How does an antibody grip a surface where exposed aromatic rings lie among long, charged side chains? The rings are greasy, while the charges give up their water only at a price. That is the problem posed by our target, a fibronectin type-III domain-containing protein from Streptomyces.

Target sequence: MTVSWDPKDPGDTVTTGYREGGCSGPSTADGPCFVRASGPLLTGNSFTFRSAPGRTVYFRVYAENAAHQKTGSAILTITT

Starting antibody Fv: VH: QITLKESGPTLVKPTQTLTLTCTFSGFPLDYDDDEVSWIRQPPGKALEWLASIWNDDNPAYNPSLKSRLTVTKDTSKNQVVLTMTNMDPVDTATYYCARQGFDGEVYWGQGTLVTVSS VL: DIQMTQSPSSLSTSVGDRVTITCRASQDIYYFLAWYQQKPGKAPKLLIYDAKYLASGVASRFSGSGSGTDFTFTISSLQPEDVATYFCQQGFDLPLTFGQGTKLEIK

In silico complex, binder last:
Amino acid sequence: MTVSWDPKDPGDTVTTGYREGGCSGPSTADGPCFVRASGPLLTGNSFTFRSAPGRTVYFRVYAENAAHQKTGSAILTITT
Amino acid sequence: QITLKESGPTLVKPTQTLTLTCTFSGFPLDYDDDEVSWIRQPPGKALEWLASIWNDDNPAYNPSLKSRLTVTKDTSKNQVVLTMTNMDPVDTATYYCARQGFDGEVYWGQGTLVTVSS
Amino acid sequence: DIQMTQSPSSLSTSVGDRVTITCRASQDIYYFLAWYQQKPGKAPKLLIYDAKYLASGVASRFSGSGSGTDFTFTISSLQPEDVATYFCQQGFDLPLTFGQGTKLEIK
Repeated sequence: MTVSWDPKDPGDTVTTGYREGGCSGPSTADGPCFVRASGPLLTGNSFTFRSAPGRTVYFRVYAENAAHQKTGSAILTITT
Repeated sequence: QITLKESGPTLVKPTQTLTLTCTFSGFPLDYDDDEVSWIRQPPGKALEWLASIWNDDNPAYNPSLKSRLTVTKDTSKNQVVLTMTNMDPVDTATYYCARQGFDGEVYWGQGTLVTVSS
Repeated sequence: DIQMTQSPSSLSTSVGDRVTITCRASQDIYYFLAWYQQKPGKAPKLLIYDAKYLASGVASRFSGSGSGTDFTFTISSLQPEDVATYFCQQGFDLPLTFGQGTKLEIK
């Protein structure tokens, strides 16, 4: 399955890519979120993955700059 | 329930290659939403992260050990395999595998002590 | 690499006492910090993730706080079964790194 997000603004010179992440619920109030630091830095605006059927995945991306500072997206709820 | 178990030799001679296997039960490795990591702990010392892999075959390695490490996933056997070349007595440690999924939960194997001596 | 500096290195205290352990990161790791308990001969057990959230099945006497570079782990009332080594781990950036640990004993 493929998830996508809005591309960065054309004038944005600080975002170097995106990190995949997830949360334990549909909002940060429902529990923690993580970033997958071991994954590749994504330079596009989409991510494709295979999930077991019947899961609910709370997907998030983190915009990352050259100093590795991260800003998390809204959480996308996905039913596989 | 998800369980992990490390297996492999407990005694290795210097310069030999170590091969460790992490076997999963209760969870198939066919999917990309879980990450498996290898971590070691020398006796009385801090844990050291070695490598991680998920289903897209993009492993990540600790830069200080990258030339010695290979991690692979064998989905047909439900296993993740770590290979570490040119073993030295300083590599004596308990080796763990651990899994983290999209649910944020982390599961650890029991660990296997590997002793490197002549 | 992000260094995790943990303090104290050891602590001896009494059952029922409040225990506080600190962890400092060498750079901003936001909230991507976990606390583990490890008993001799056993695998680490996750207690706290994302600085403040209890892992499933973990007793409520354990808590965590902090963000950025300064983090605190607390046991509100020490129990005999809490004798262990405790350490923090940052999950923010590679290589993933761990604190040196705090050995907790009962006097």

Every structure and outcome here is computed, and none is measured at the bench. Binder residues carry H: for the heavy chain or L: for the light, target residues have no prefix, and numbering runs sequentially along each chain. Each variant is made from and compared with the reference, the best design so far.

Q: In CDR-L3, L:D93 rests against the target's H68 and hydrogen-bonds to it. Would L:D93T be expected to raise or lower binding?

A: Lower it, most likely, so aspartate stays. The variant cannot be placed reliably, but a neutral, branched threonine may be a poorer partner for histidine.

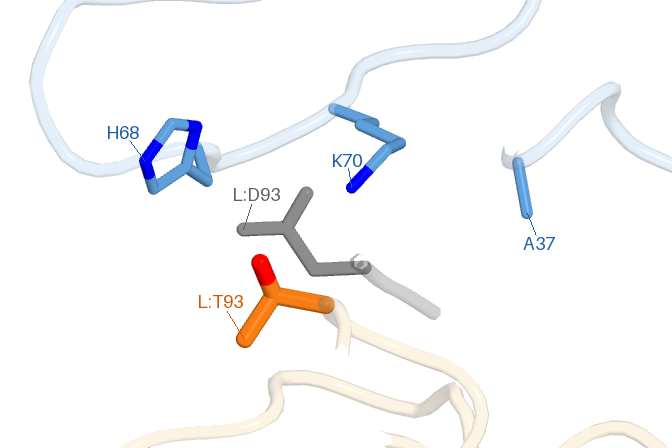
L:D93T is shown near A37, H68 and K70, with the old side chain gray, the new one orange and target residues blue. These views use one predicted model apiece and draw its polar contacts as dashes; the text follows the consensus of the predictions, so the two can differ.

Q: H:E35, in CDR-H1, lies against R36, forms a salt bridge with it and hydrogen-bonds to S38. How is predicted binding affected by H:E35S?

A: Negatively, by a large margin, and the reference stands. No trustworthy pose emerges. Serine, short and uncharged, presumably leaves R36 without its countercharge.

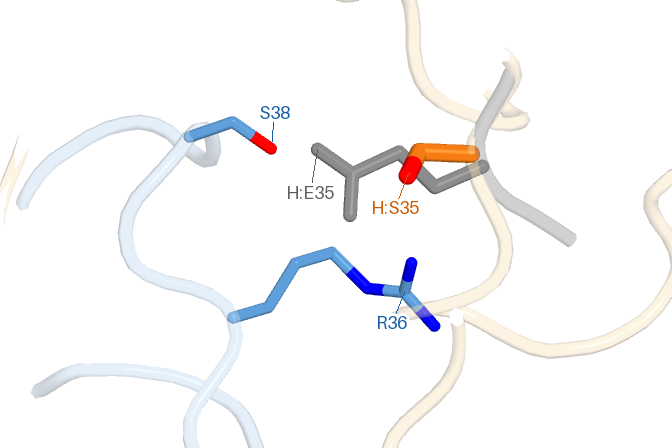
H:E35S is shown with R36 and S38.

Q: H:D34 in CDR-H1 grazes R36, H:W54 in CDR-H2 spreads over E20, R36, G39, P40 and F47, and L:Y31 in CDR-L1 hydrogen-bonds to R60. Do H:D34R, H:W54V and L:Y31L together make a better binder?

A: No, a worse one is predicted, with an uncertain pose, and all three are dropped. Charge repulsion near R36, loss of the broad indole or loss of the hydrogen bond could each contribute.

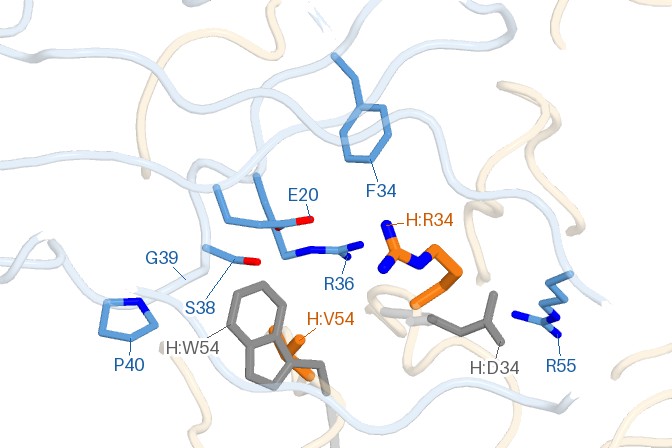
H:W54V and H:D34R appear with target residues including E20, R36, G39 and P40.

Q: H:F102, in CDR-H3, nestles against E20, F34, F49 and V57. Would you expect H:F102N to destabilise the complex?

A: Yes, it is likely much destabilised, so phenylalanine stays. The new contacts cannot be read with confidence, but a small polar amide is probably poor cover for this largely hydrophobic patch.

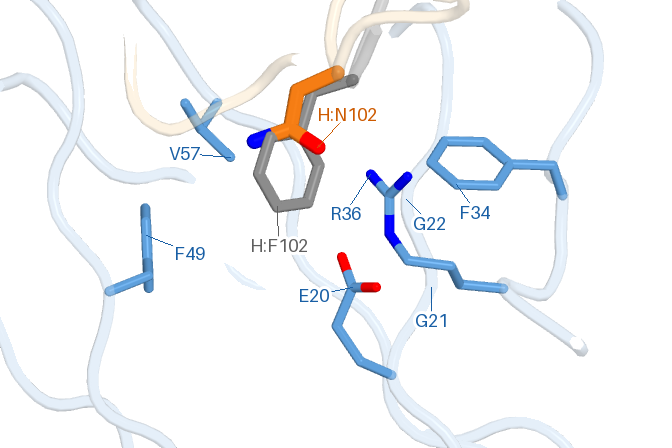
H:F102N is shown amid target residues including E20, F34, F49 and V57.

Q: H:D56, in CDR-H2, makes no consistent contact with the target. Would H:D56E be expected to raise or lower binding?

A: Raise it, most likely, and this variant becomes the reference. H:E56 forms a salt bridge with R50, although H:W54 loses touch with E20 and G39. One extra methylene apparently brings the same charge within reach of a partner.

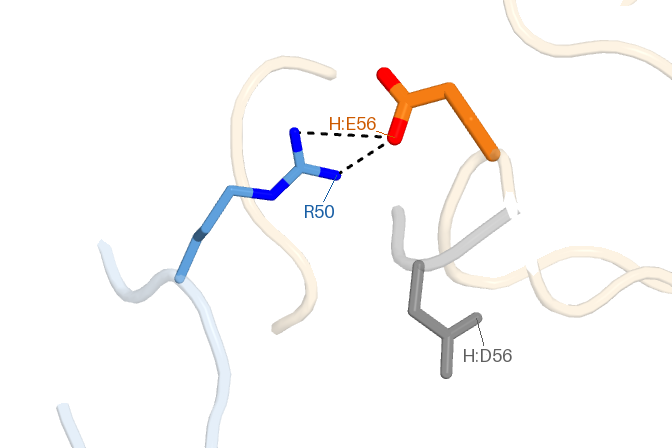
H:D56E is shown with R50.

Q: H:D33, in CDR-H1, touches and hydrogen-bonds to S51 and pairs with the charge of R55. How is predicted binding affected by H:D33L?

A: It isn't, really, and the reference is unchanged. Leucine leans on F49 and S51, while H:D30 picks up S51 and R55. However, H:Y31 leaves S51 and A52, and H:D32 loses its backbone-to-backbone bond with R50. Gains and losses seem to cancel.

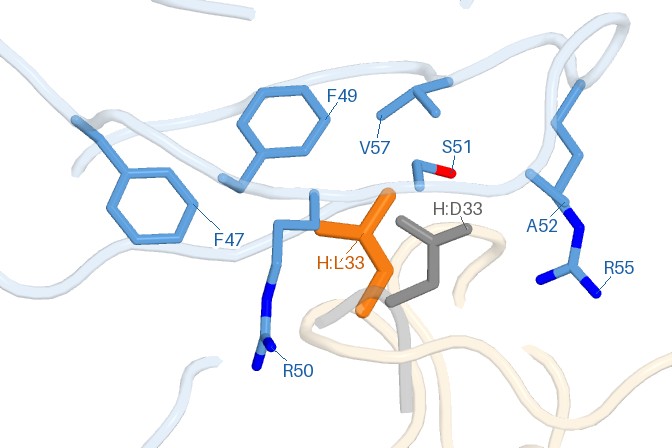
H:D33L appears with target residues including F49, R50, S51 and R55.

Q: L:Y30, in CDR-L1, lies against Q69. Does L:Y30Q make a better binder?

A: Yes, a far better one by prediction, and it becomes the reference. Glutamine keeps Q69, adds contact with K70 and hydrogen-bonds to that lysine's backbone. A slimmer polar side chain probably suits this polar stretch better than a bulky ring.

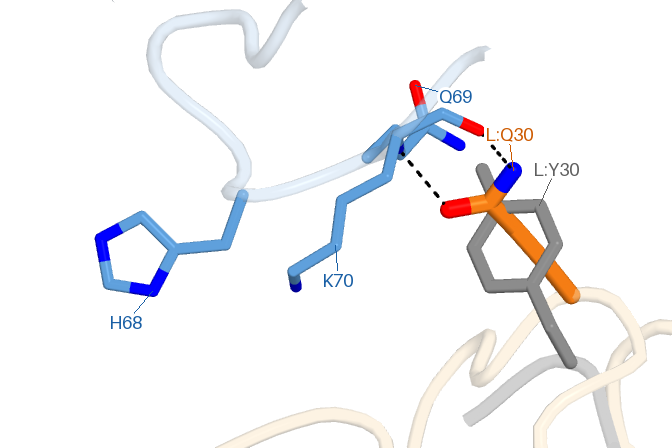
L:Y30Q is shown beside H68, Q69 and K70.

Q: Nearby in CDR-L3, L:F92 covers H68 and Q69, and its backbone hydrogen-bonds to K70. Would you expect L:F92Y to destabilise the complex?

A: Yes, the complex is likely destabilised, and phenylalanine stays. Tyrosine keeps those contacts and adds hydrogen bonds to the backbones of A67, H68 and Q69. Elsewhere, H:D32 loses its backbone pairing with R50 and H:F102 loses F59. Satisfying the hydroxyl may shift the binder at the heavy chain's expense.

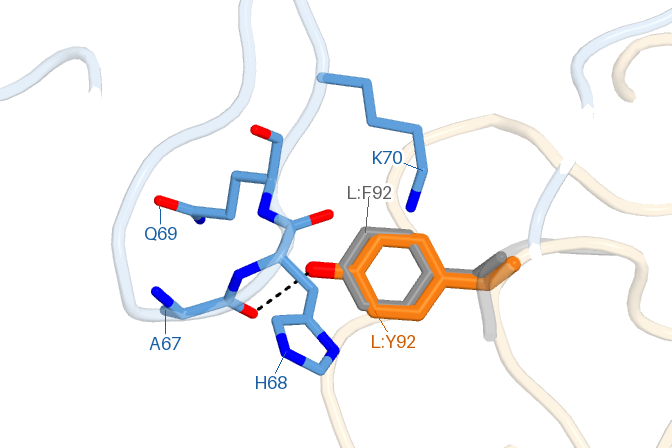
L:F92Y is shown with A67, H68, Q69 and K70.

Q: H:N58 in CDR-H2 brushes G39 and P40, while L:Q30 and L:F92 hold the stretch from H68 to K70. Would H:N58D, L:Q30D and L:F92L together be expected to raise or lower binding?

A: Neither; binding would likely stay about the same, and none is kept. H:D58 only skims P40, and L:D30 only skims K70. Leucine lies against K70 and retains the backbone bond. H:F102 loses F59, and L:D28 loses a hydrogen bond to Q69. The contacts do not explain why this costs so little, though an acid near K70 might compensate.

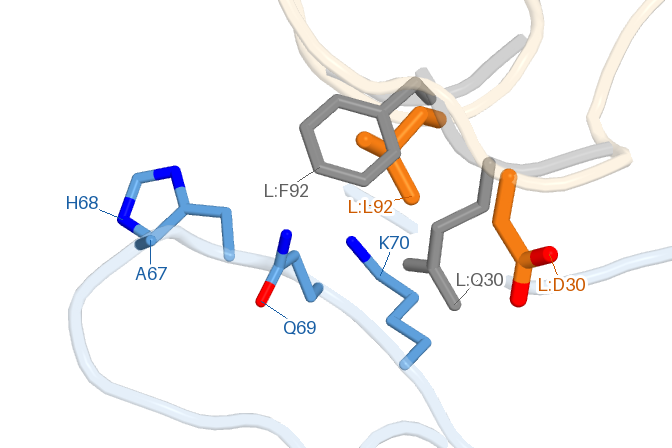
L:F92L and L:Q30D appear with A67, H68, Q69 and K70.

Q: H:G104 in CDR-H3 lightly touches G22, C23, S24, P32, C33 and F34. In CDR-L1, L:Q30 holds Q69 and K70, and L:F32 meets V35, Y62 and K70. How is predicted binding affected by combining H:G104Y, L:Q30A and L:F32Y?

A: Very negatively, so the reference stands. The variant has no dependable pose. Tyrosine may not fit where glycine sits so close to the target, but alanine also gives up an amide and L:Y32 adds a hydroxyl, so the blame cannot be assigned.

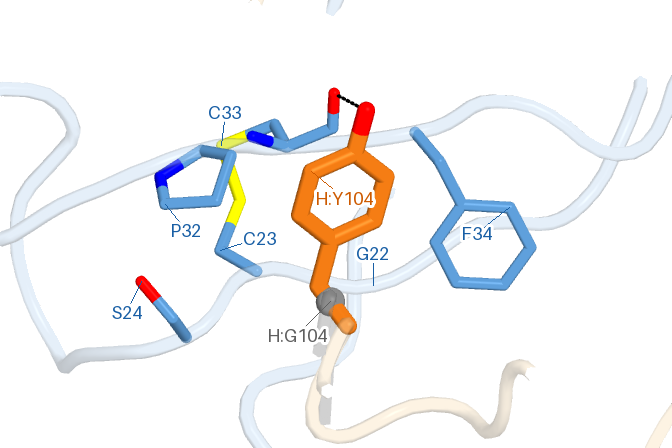
H:G104Y is shown with G22, C23, S24, P32, C33 and F34.

Q: H:Y31 in CDR-H1 lies along R50, S51 and A52. H:Q100 in CDR-H3 touches F34 and hydrogen-bonds to the C33 backbone, and L:F92 covers H68 and Q69. Do H:Y31S, H:Q100Y and L:F92W make a better binder?

A: No, the prediction is a worse one, and they are set aside. Serine keeps only S51 and tyrosine only F34, while tryptophan preserves its predecessor's contacts. Hydrogen bonds from H:D103 and H:E105 to S24, and from L:Y49 to A29, disappear. The thinner heavy-chain contacts are a plausible cause, though no mutation is isolated.

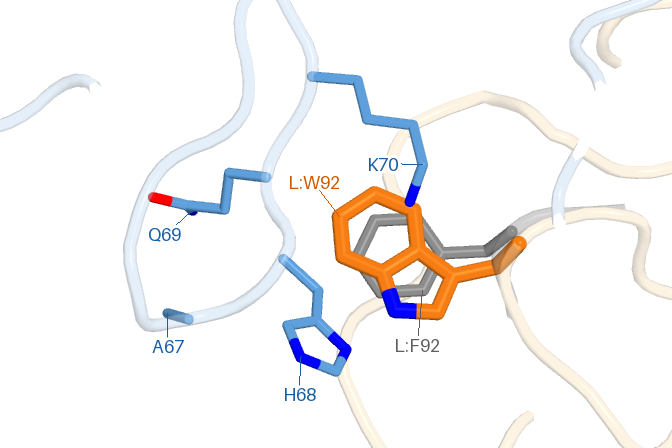
L:F92W is shown beside A67, H68, Q69 and K70.

Q: H:Y31 spans R50 to A52, H:E56 pairs with R50, and L:Y53 in CDR-L2 now rests on A29. Would you expect H:Y31N, H:E56D and L:Y53T together to destabilise the complex?

A: Yes, it is likely greatly destabilised, and none is kept. Asparagine scarcely reaches R50, and the other two make no lasting contact. H:F102 gains G22, but H:D32 loses F49 and its backbone bonds to R36 and R50. Undoing the helpful H:D56E probably explains part of the drop.

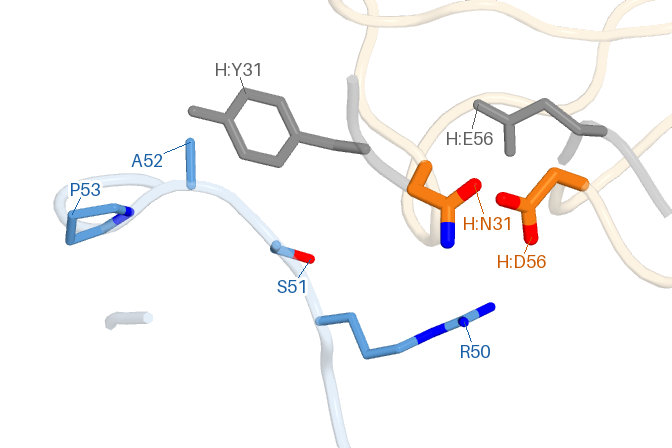
H:Y31N and H:E56D appear with R50, S51, A52 and P53.

Q: L:F32 sits against V35, Y62 and K70. Would L:F32Q be expected to raise or lower binding?

A: Lower it, most likely, so the ring stays. Glutamine loses Y62 and makes only glancing contact with V35 and K70. Unlike L:30, this position seems to need a broad nonpolar face.

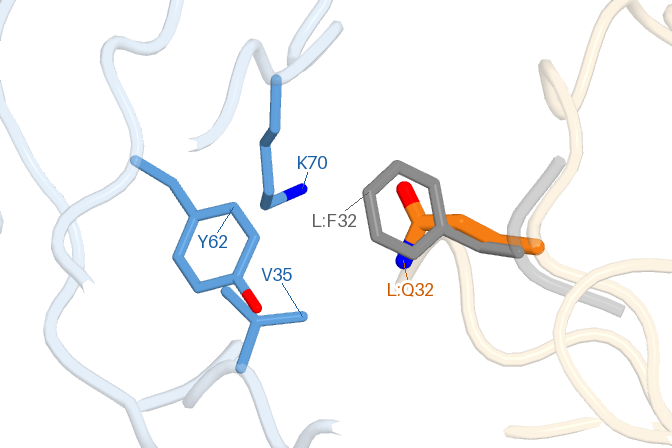
L:F32Q is shown with V35, Y62 and K70.

Q: L:Y53 rests on A29. How is predicted binding affected by L:Y53F?

A: Hardly at all, and the reference keeps tyrosine. Phenylalanine meets A29 too, suggesting that the hydroxyl contributes little.

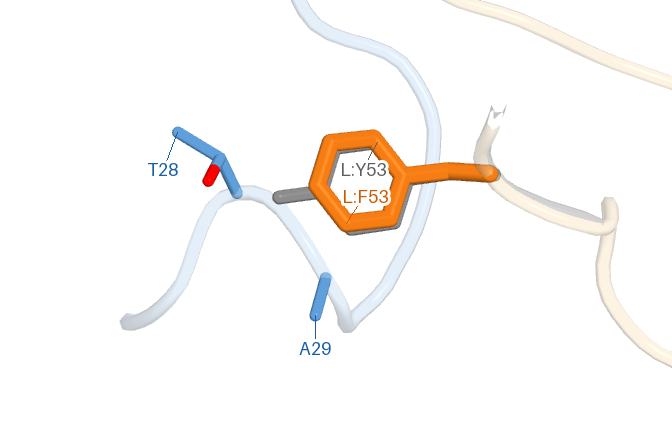
L:Y53F is shown near T28 and A29.

Q: In the current reference, H:D33 touches F49 and hydrogen-bonds to S51. H:E35 touches F34, pairs with R36 and hydrogen-bonds to S38, while H:Q100 holds F34 and the C33 backbone. Do H:D33L, H:E35D and H:Q100R make a better binder?

A: Yes, they are predicted to, and all three are kept. Leucine lies on F49 and S51, aspartate keeps F34 and the R36 salt bridge without the S38 bond, and arginine preserves glutamine's contacts. H:D30 gains S51, H:F102 trades F49 for G22, and H:D103 and H:E105 each lose a hydrogen bond to S24. H:D33L alone is neutral in an earlier reference, so the gain may come from the other two or from the combination; the contacts do not settle it.

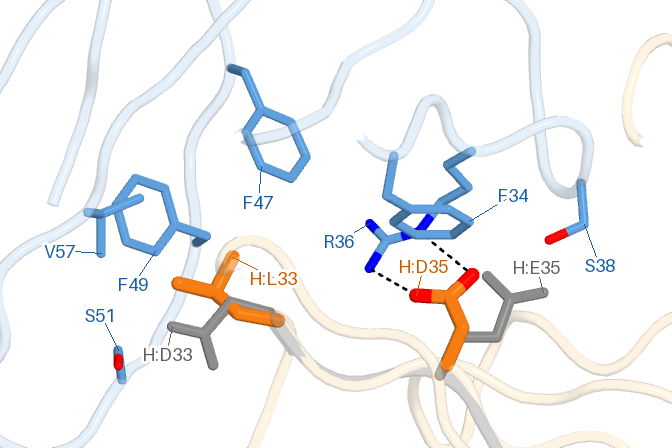
H:D33L and H:E35D appear with target residues including F34, R36, S38, F49 and S51.

This variant is the best overall. It carries H:D33L, H:E35D, H:D56E, H:Q100R and L:Y30Q, has a confidently modelled interface, and is predicted to bind far better than the start.

Final design: VH: QITLKESGPTLVKPTQTLTLTCTFSGFPLDYDLDDVSWIRQPPGKALEWLASIWNEDNPAYNPSLKSRLTVTKDTSKNQVVLTMTNMDPVDTATYYCARRGFDGEVYWGQGTLVTVSS VL: DIQMTQSPSSLSTSVGDRVTITCRASQDIQYFLAWYQQKPGKAPKLLIYDAKYLASGVASRFSGSGSGTDFTFTISSLQPEDVATYFCQQGFDLPLTFGQGTKLEIK

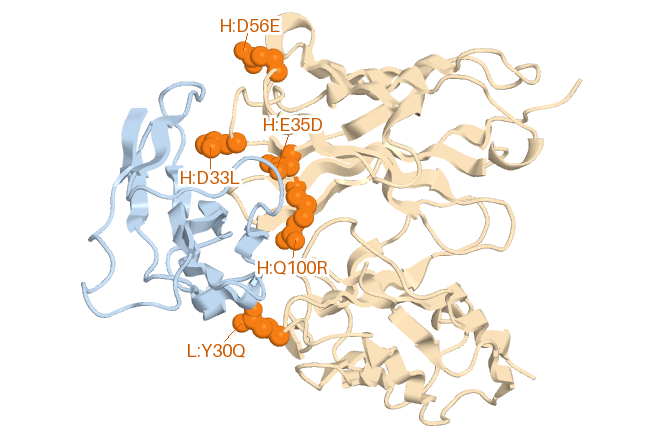
The whole final complex shows the target in pale blue, the binder in pale orange and side chains that differ from the start as orange spheres.

What, then, does this target want? The predictions favor nonpolar rings on its greasy patches: H:F102 against F34, F47, V57 and F59, and L:F32 against V35 and Y62. They favor acids that reach their partners, with H:35 at R36, glutamate at H:56 for R50, and L:D93 at H68. Beside Q69 and K70, they prefer glutamine to tyrosine at L:30, and phenylalanine to tyrosine at L:92. H:33 accepts aspartate or leucine, and L:53 can spare its hydroxyl.

They argue against removing those acids or swapping the rings at H:102 and L:32 for amides. Less certainly, since the evidence comes from combined mutations, they discourage enlarging H:G104 or shrinking H:Y31 and H:W54. And they warn against chasing extra hydrogen bonds in one loop when contacts elsewhere are lost in return.